# Interface edits in a minibinder against Cas2

The target is the CRISPR-associated endoribonuclease Cas2 from Candidatus Bathyarchaeota archaeon.

Target sequence: MRYIVIYDVTDNDLRNKLIKLLTDYGLERIQYSAFLGELKQHSLNSLTTEIKRIMNKSGEYVLILPVCDRCFTSKKTVGKPKKYAHIEEAGLKPRVQVF

Starting binder sequence: MDDEEKFLKAKFSKEEVRELKEAVEAAKELFAEELEENPDMPKKERKAMERILEKLYDILEALAEMEEKNDS

The two are predicted to dock like this:
Amino acid sequence: MRYIVIYDVTDNDLRNKLIKLLTDYGLERIQYSAFLGELKQHSLNSLTTEIKRIMNKSGEYVLILPVCDRCFTSKKTVGKPKKYAHIEEAGLKPRVQVF
Amino acid sequence: MDDEEKFLKAKFSKEEVRELKEAVEAAKELFAEELEENPDMPKKERKAMERILEKLYDILEALAEMEEKNDS
């Protein structure tokens, strides 16, 4: 499935690590803070885990969006995520959200 | 690619632009709805979501410009 990864990371070292990680997973940069590519489920899971490990400062955010007609027409649409998948903790820790 | 291109070097077919717009629009609507439905959201969380929402708007603008190349 194709995903867009959008991030809000101000720390240069963390941003460069994130860029390299996304590139290593085969994603291509499509905008200043956005990457696009195909990920299988296991790759998405491992990428999410590694992003959480890199993102160790508060106020940083990474959003992962599926890009697929089936995803928008199915019961599990990107248009209406559940709160548990969208926001799990209200804290100072970085957030990684997968729609 | 001209002077003010917001997407770096990505090339998308018309179908890909449409799919990207649909995904980004859906995410934008979800973030906007979350902000409206949770007025008591912690300030730091709200600011982070607002910055992501701004990036979603920027991506939509760039995609719209790609659709309109050759109109002017």

All structures and binding effects here are computed predictions, not experimental measurements.

## Round 1: p.Glu22Asp

Binder Glu22, in helix 2, lies near the like-charged target Asp69. If p.Glu22Asp were made, binding would probably be much the same, so the starting design remains the baseline. The shorter side chain keeps its charge nearby, presumably leaving any repulsion unrelieved.

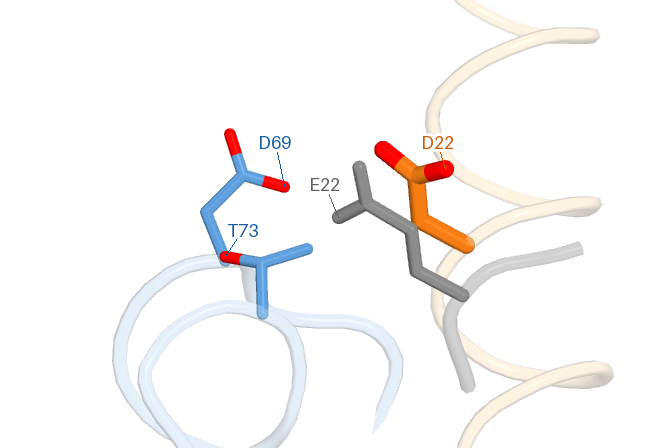
Edit p.Glu22Asp, with the old side chain gray, the new one orange, and target Asp69 and Thr73 blue. Each close-up shows one of several predicted models, with close polar atoms joined by dashes; the text follows the consensus of the predictions, so the two can differ.

## Round 2: p.Ile52Met

Binder Ile52, in helix 3, rests against target Tyr61. In this binder, p.Ile52Met is predicted to boost binding, and it joins the baseline. Met52 keeps that contact and also reaches target Ile6, Tyr7 and Leu63. Its longer, flexible side chain likely fits this hydrophobic surface better than branched isoleucine.

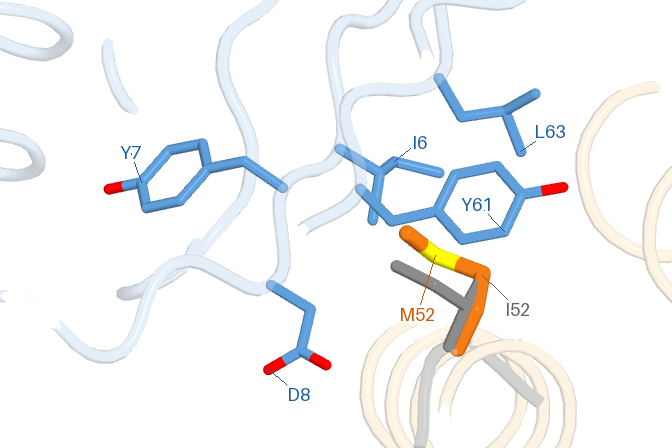
Edit p.Ile52Met with target Ile6, Tyr7, Tyr61 and Leu63.

## Round 3: p.Phe12Ile + p.Val24Met + p.Glu34His

Binder loop residue Phe12 contacts target Ile30 and Leu36. In helix 2, Val24 grazes target Ile4, and Glu34 grazes target Lys83 and Tyr84. The modelled effect on binding, judged against the baseline, is a reduction, and the edits are dropped.

Ile12 keeps both partners, Met24 meets target Ile4 and Ile6, and His34 meets target Ile87. These contacts do not explain the decline.

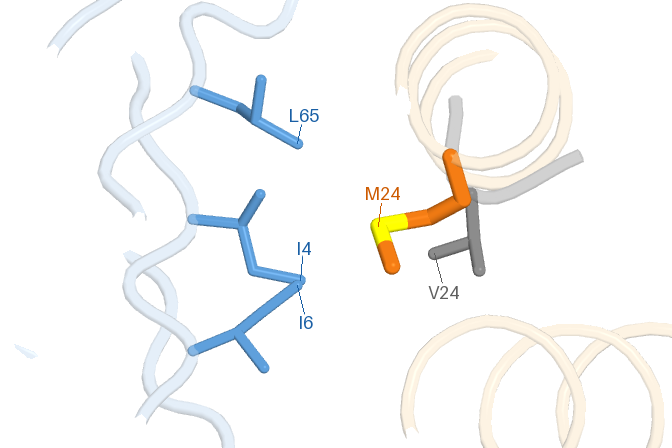
Edit p.Val24Met with target Ile4, Ile6 and Leu65.

## Round 4: p.Ala23Arg + p.Phe31Ala

In binder helix 2, Ala23 lightly touches target Leu65, Pro66, Val67 and Phe72, while Phe31 lies against target Tyr61 and Leu63. Introducing the pair sharply lowers predicted affinity, and neither edit is kept. The variant cannot be placed reliably on Cas2. Crowding by arginine, loss of the aromatic ring, or both could be responsible.

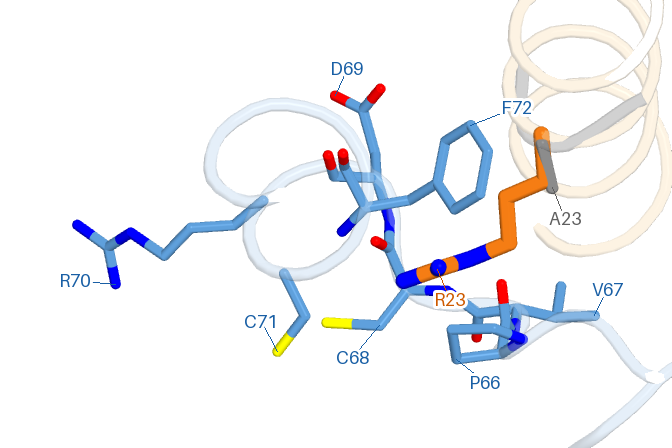
Edit p.Ala23Arg, overlaid on the baseline pose, with target Pro66, Val67 and Phe72.

## Round 5: p.Ala26Asp

Binder Ala26, in helix 2, has no lasting target contact. If p.Ala26Asp were made, binding would probably be unaffected, so the baseline stands. Asp26 touches target Phe72 and forms a salt bridge with target Lys76, but contacts lost elsewhere may offset this.

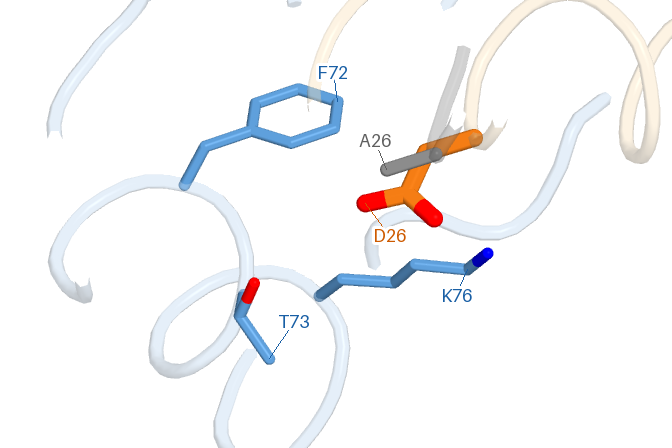
Edit p.Ala26Asp with target Phe72, Thr73 and Lys76.

## Round 6: p.Ala26Asp + p.Ala48Arg

Binder Ala26 lacks a steady partner, and Ala48, in helix 3, skims target Asp8 and Gly59. The pair does not appreciably alter computed binding and is set aside. Asp26 finds no stable contact this time. Arg48 hydrogen-bonds to the backbone of target Gly59 but approaches target Arg95, whose positive charge may cancel the benefit.

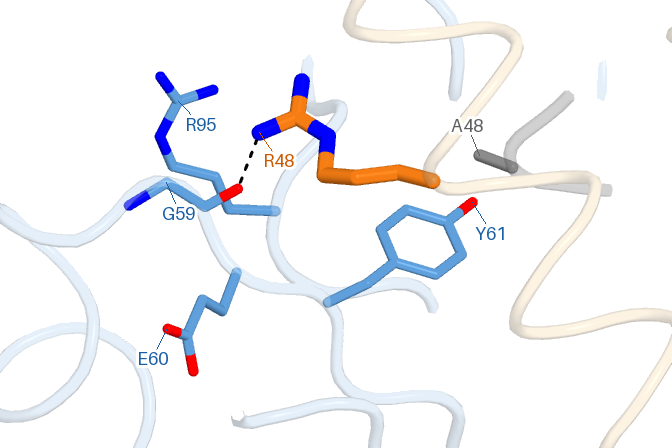
Edit p.Ala48Arg with target Gly59 and Arg95.

## Round 7: p.Phe7Thr + p.Ala26Asp + p.Leu30Tyr

Binder loop residue Phe7 contacts target Gln31 and Tyr32. In helix 2, Ala26 has no steady partner and Leu30 meets target Pro81 and Phe99. The predicted effect on binding is an improvement, and all three edits enter the baseline.

Tyr30 contacts target Tyr84, Ile87 and Phe99, Thr7 hardly engages, and Asp26 stays free. The binder shifts, with Glu5 and Lys9 gaining backbone hydrogen bonds to target Gln31 and Ile30, respectively. Both the broad ring and these bonds may help, but no edit is isolated.

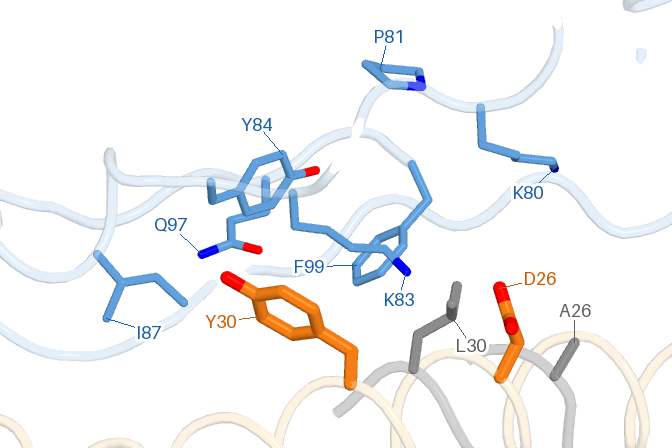
Edits p.Leu30Tyr + p.Ala26Asp with target Pro81, Tyr84, Ile87 and Phe99.

## Round 8: p.Glu4Arg + p.Leu20Phe + p.Tyr30Phe

Binder Glu4, in helix 1, grazes target Tyr32. In helix 2, Leu20 contacts target Leu36 and Val67, and Tyr30 contacts target Tyr84, Ile87 and Phe99. Introducing these edits lowers expected affinity, and they are discarded.

Phe20 adds target Ile4, but Phe30 disengages, Arg4 nears the like-charged target Arg29, and the backbone bonds from round 7 disappear. The losses and repulsion plausibly outweigh the added packing.

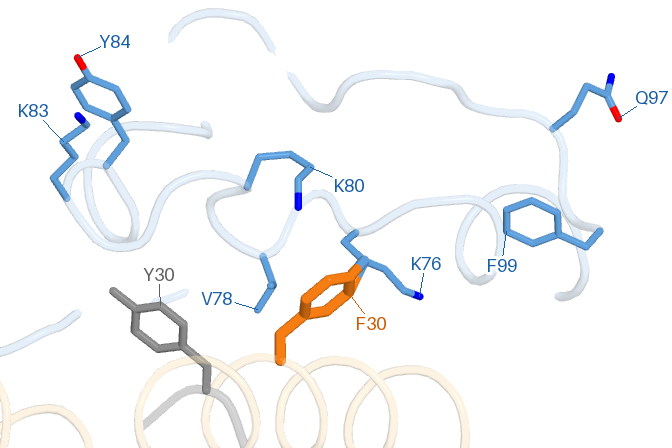
Edit p.Tyr30Phe with target Tyr84, Gln97 and Phe99.

## Round 9: p.Leu20Met + p.Asp26Gly + p.Tyr30Trp

Binder Leu20 and Tyr30 start with the same partners as in round 8, and Asp26 has none. If these edits were made, binding would probably change little, so the baseline holds. Met20 adds target Ile4, Gly26 brushes target Phe72, and Trp30 rests on target Gln97 and Phe99. This packing may compensate for the backbone bonds, which are again lost.

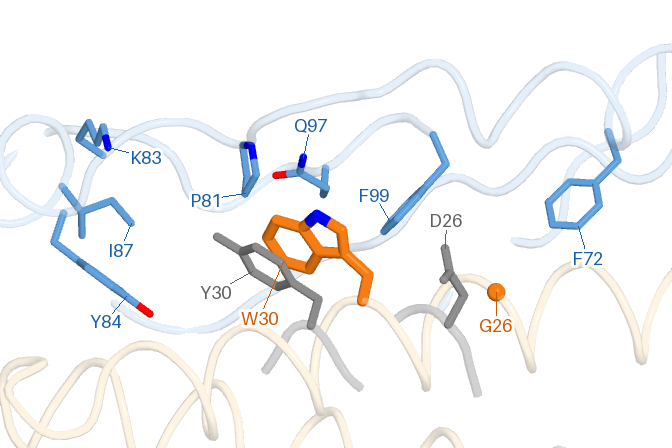
Edits p.Tyr30Trp + p.Asp26Gly with target Phe72, Gln97 and Phe99.

## Round 10: p.Lys6Pro + p.Ala27Asn

Binder Lys6, in helix 1, just reaches target Gln31, and Ala27, in helix 2, sits against target Leu65 and Phe99. The pair greatly reduces modelled binding and is rejected.

Asn27 meets target Leu63 and Leu65, and the binder shifts, separating Phe12 from target Ile30 and Leu20 from target Leu36. Proline may distort helix 1, and a polar amide probably suits the leucines poorly.

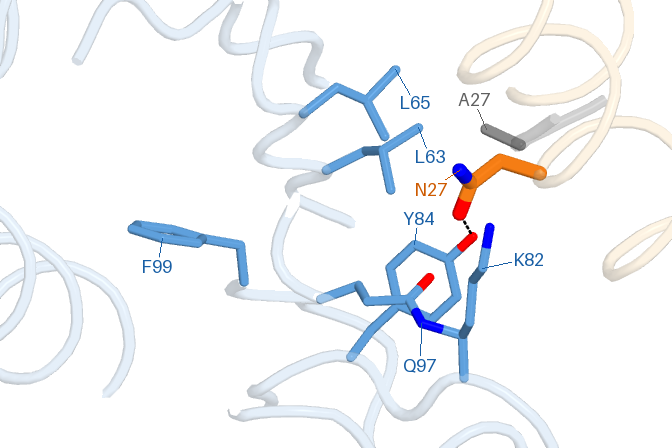
Edit p.Ala27Asn with target Leu63, Leu65 and Phe99.

## Round 11: p.Glu34Val + p.Ala48Gly + p.Arg51Tyr

Binder Glu34 skims target Tyr84. In helix 3, Ala48 contacts target Tyr61, and Arg51 forms salt bridges with target Asp8 and Glu60. Against the baseline, the computed effect on binding is a large reduction, and the edits are dropped.

Tyr51 touches target Asp8 without pairing charges, while Val34 and Gly48 make no steady contact. The lost salt bridges are a plausible cause, though glycine may also loosen the helix.

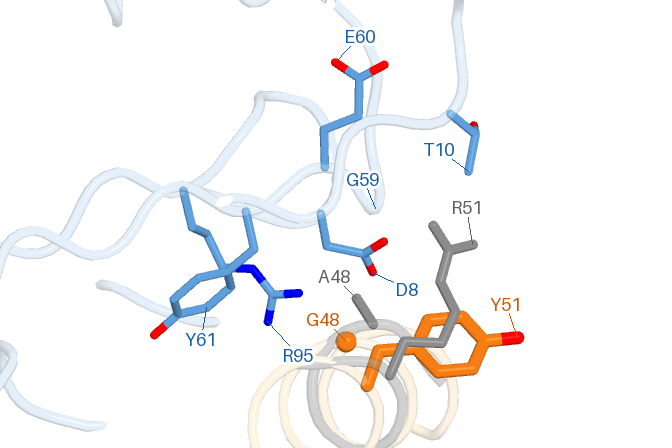
Edits p.Arg51Tyr + p.Ala48Gly with target Asp8, Glu60 and Tyr61.

## Round 12: p.Met1Asn + p.Ile59Leu

The binder's terminal Met1 has no stable contact, and Ile59, in helix 3, touches target Ile6. Introducing the pair raises predicted affinity, and both edits are carried forward.

Asn1 stays free, Leu59 adds target Gln31, and binder Lys6 replaces Glu5 in the backbone bond to that residue. Leucine's different branching may fit better, although it is not tested alone.

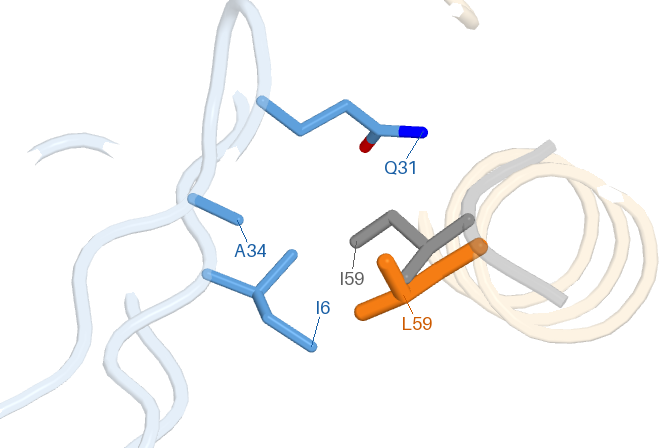
Edit p.Ile59Leu with target Ile6, Gln31 and Ala34.

## Round 13: p.Leu20Met + p.Ala27Gly

Binder Leu20 now contacts target Ile4, Leu36 and Val67, and Ala27 contacts target Leu65 and Phe99. If both edits were made, binding would probably be compromised, so neither is adopted.

The binder shifts, Met20 loses target Leu36, and Gly27 only brushes target Leu65. Since Met20 is tolerated in the round 9 combination, the missing alanine methyl is the likelier cause.

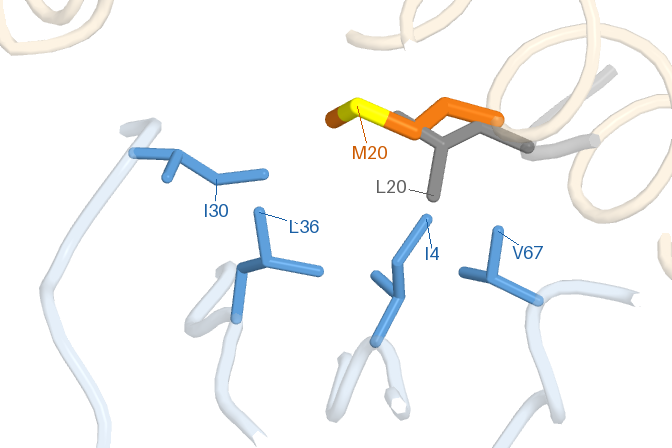
Edit p.Leu20Met with target Ile4, Leu36 and Val67.

## Round 14: p.Lys9Glu + p.Phe31Leu + p.Ala48Arg

Binder loop residue Lys9 lies along target Arg29, Ile30 and Gln31, bonding backbone to backbone with Ile30. Binder Phe31 contacts target Tyr61 and Leu63, and Ala48 grazes target Asp8 and Tyr61. These edits reduce predicted binding and are not retained.

In a shifted pose, Glu9 disengages and Leu31 scarcely reaches target Tyr61. These losses likely outweigh a new hydrogen bond from Arg48 to the backbone of target Glu60.

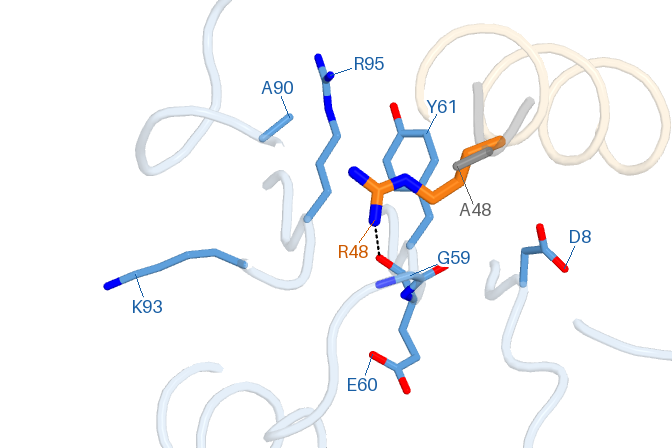
Edit p.Ala48Arg with target Gly59, Glu60 and Tyr61.

## Round 15: p.Ala10Arg + p.Glu25Arg + p.Met49Thr

Binder loop residue Ala10 lightly touches target Glu28 and Ile30, Glu25 in helix 2 has no steady partner, and Met49 in helix 3 contacts target Ile87. The expected effect on binding is an improvement, and the variant becomes the baseline.

Arg10 forms a salt bridge with target Glu28, Arg25 stays free, and Thr49 only skims target Tyr61 and Arg95. The charge pair is a plausible contributor, but the edits' effects cannot be separated.

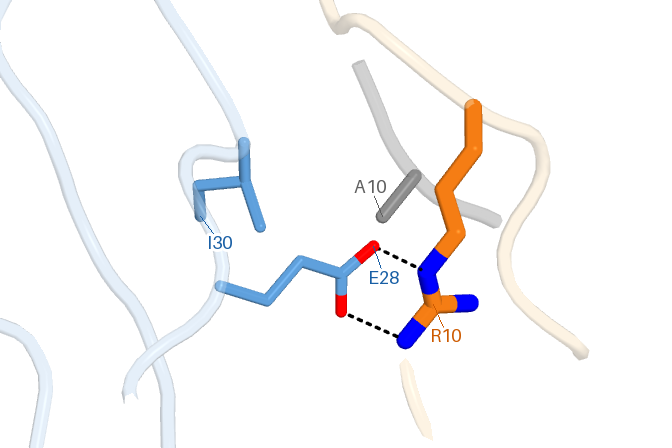
Edit p.Ala10Arg with target Glu28 and Ile30.

## Round 16: p.Ala48Arg

Binder Ala48 makes slight contact with target Tyr61. Introducing p.Ala48Arg alone keeps modelled affinity about level, so alanine stays. Arg48 lies against target Gly59 and Tyr61 and hydrogen-bonds to the backbone of target Lys93, while binder Glu16 loses its salt bridge to target Arg2. The changing partners of Arg48 across rounds suggest it has no strongly preferred site.

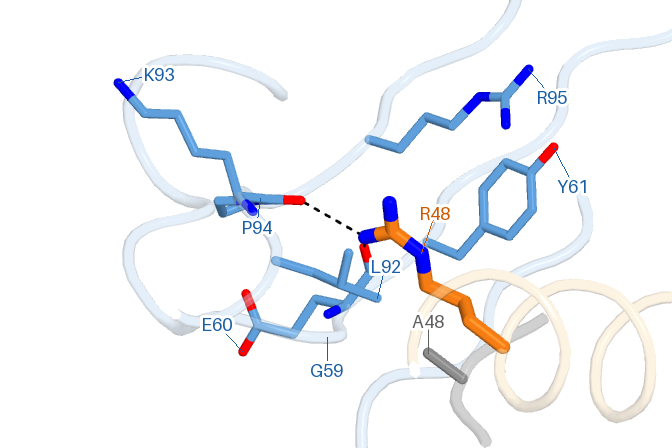
Edit p.Ala48Arg with target Gly59, Tyr61 and Lys93.

## Round 17: p.Ala27Glu + p.Glu33Gln

In binder helix 2, Ala27 rests on target Leu65 and Phe99, and Glu33 has no lasting contact. If these edits were made, binding would probably weaken, so the baseline is unchanged.

Glu27 meets target Leu63 and Leu65 and forms a salt bridge with target Arg95, which binder Glu45 loses. Swapping bridges likely fails to repay the cost of placing a charge against leucines.

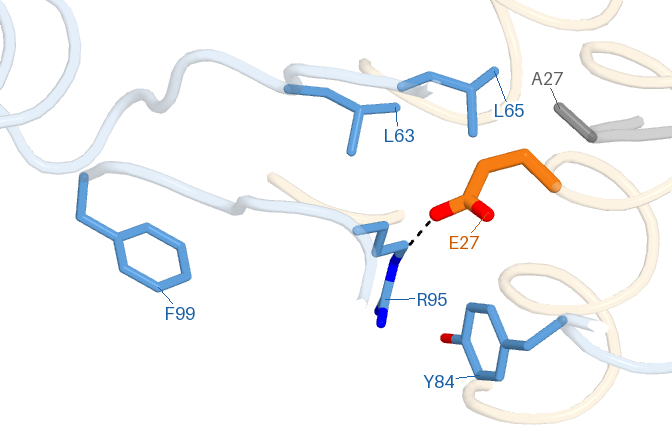
Edit p.Ala27Glu with target Leu63, Leu65 and Arg95.

## What the predictions favor

The best design comes from round 15 and is predicted to bind far better than the start. It carries p.Met1Asn + p.Phe7Thr + p.Ala10Arg + p.Glu25Arg + p.Ala26Asp + p.Leu30Tyr + p.Met49Thr + p.Ile52Met + p.Ile59Leu.

Final binder sequence: NDDEEKTLKRKFSKEEVRELKEAVRDAKEYFAEELEENPDMPKKERKATERMLEKLYDLLEALAEMEEKNDS

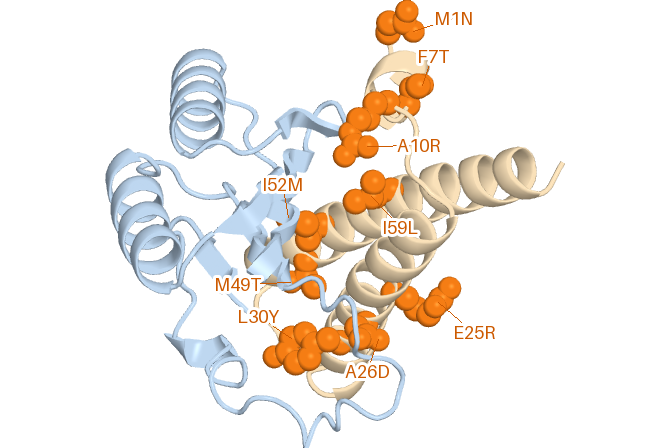
The final complex, with the target pale blue, the binder pale orange, and side chains that differ from the start as orange spheres.

The predictions favor covering the target's hydrophobic strands with binder Phe12, Leu20, Phe31, Met52, Leu56 and Leu59. Only Met52 has a benefit shown by a single edit. Combined edits suggest keeping alanine at binder positions 23 and 27, an aromatic ring at 31, and tyrosine or perhaps tryptophan at 30.

Around this core, the favored binder pairs charges: Arg10 with target Glu28, Glu16 and Glu19 with target Arg2, Glu45 with target Arg95, and Arg51 with target Asp8. Its Lys9 backbone also bonds to target Ile30.

The changes to avoid, each seen only in combination, are glycine or polar side chains at binder position 27, bulk at 23, smaller residues at 31, proline at 6, and loss of the positive charge at 51. New polar contacts from positions 26 and 48 bring no predicted gain by themselves.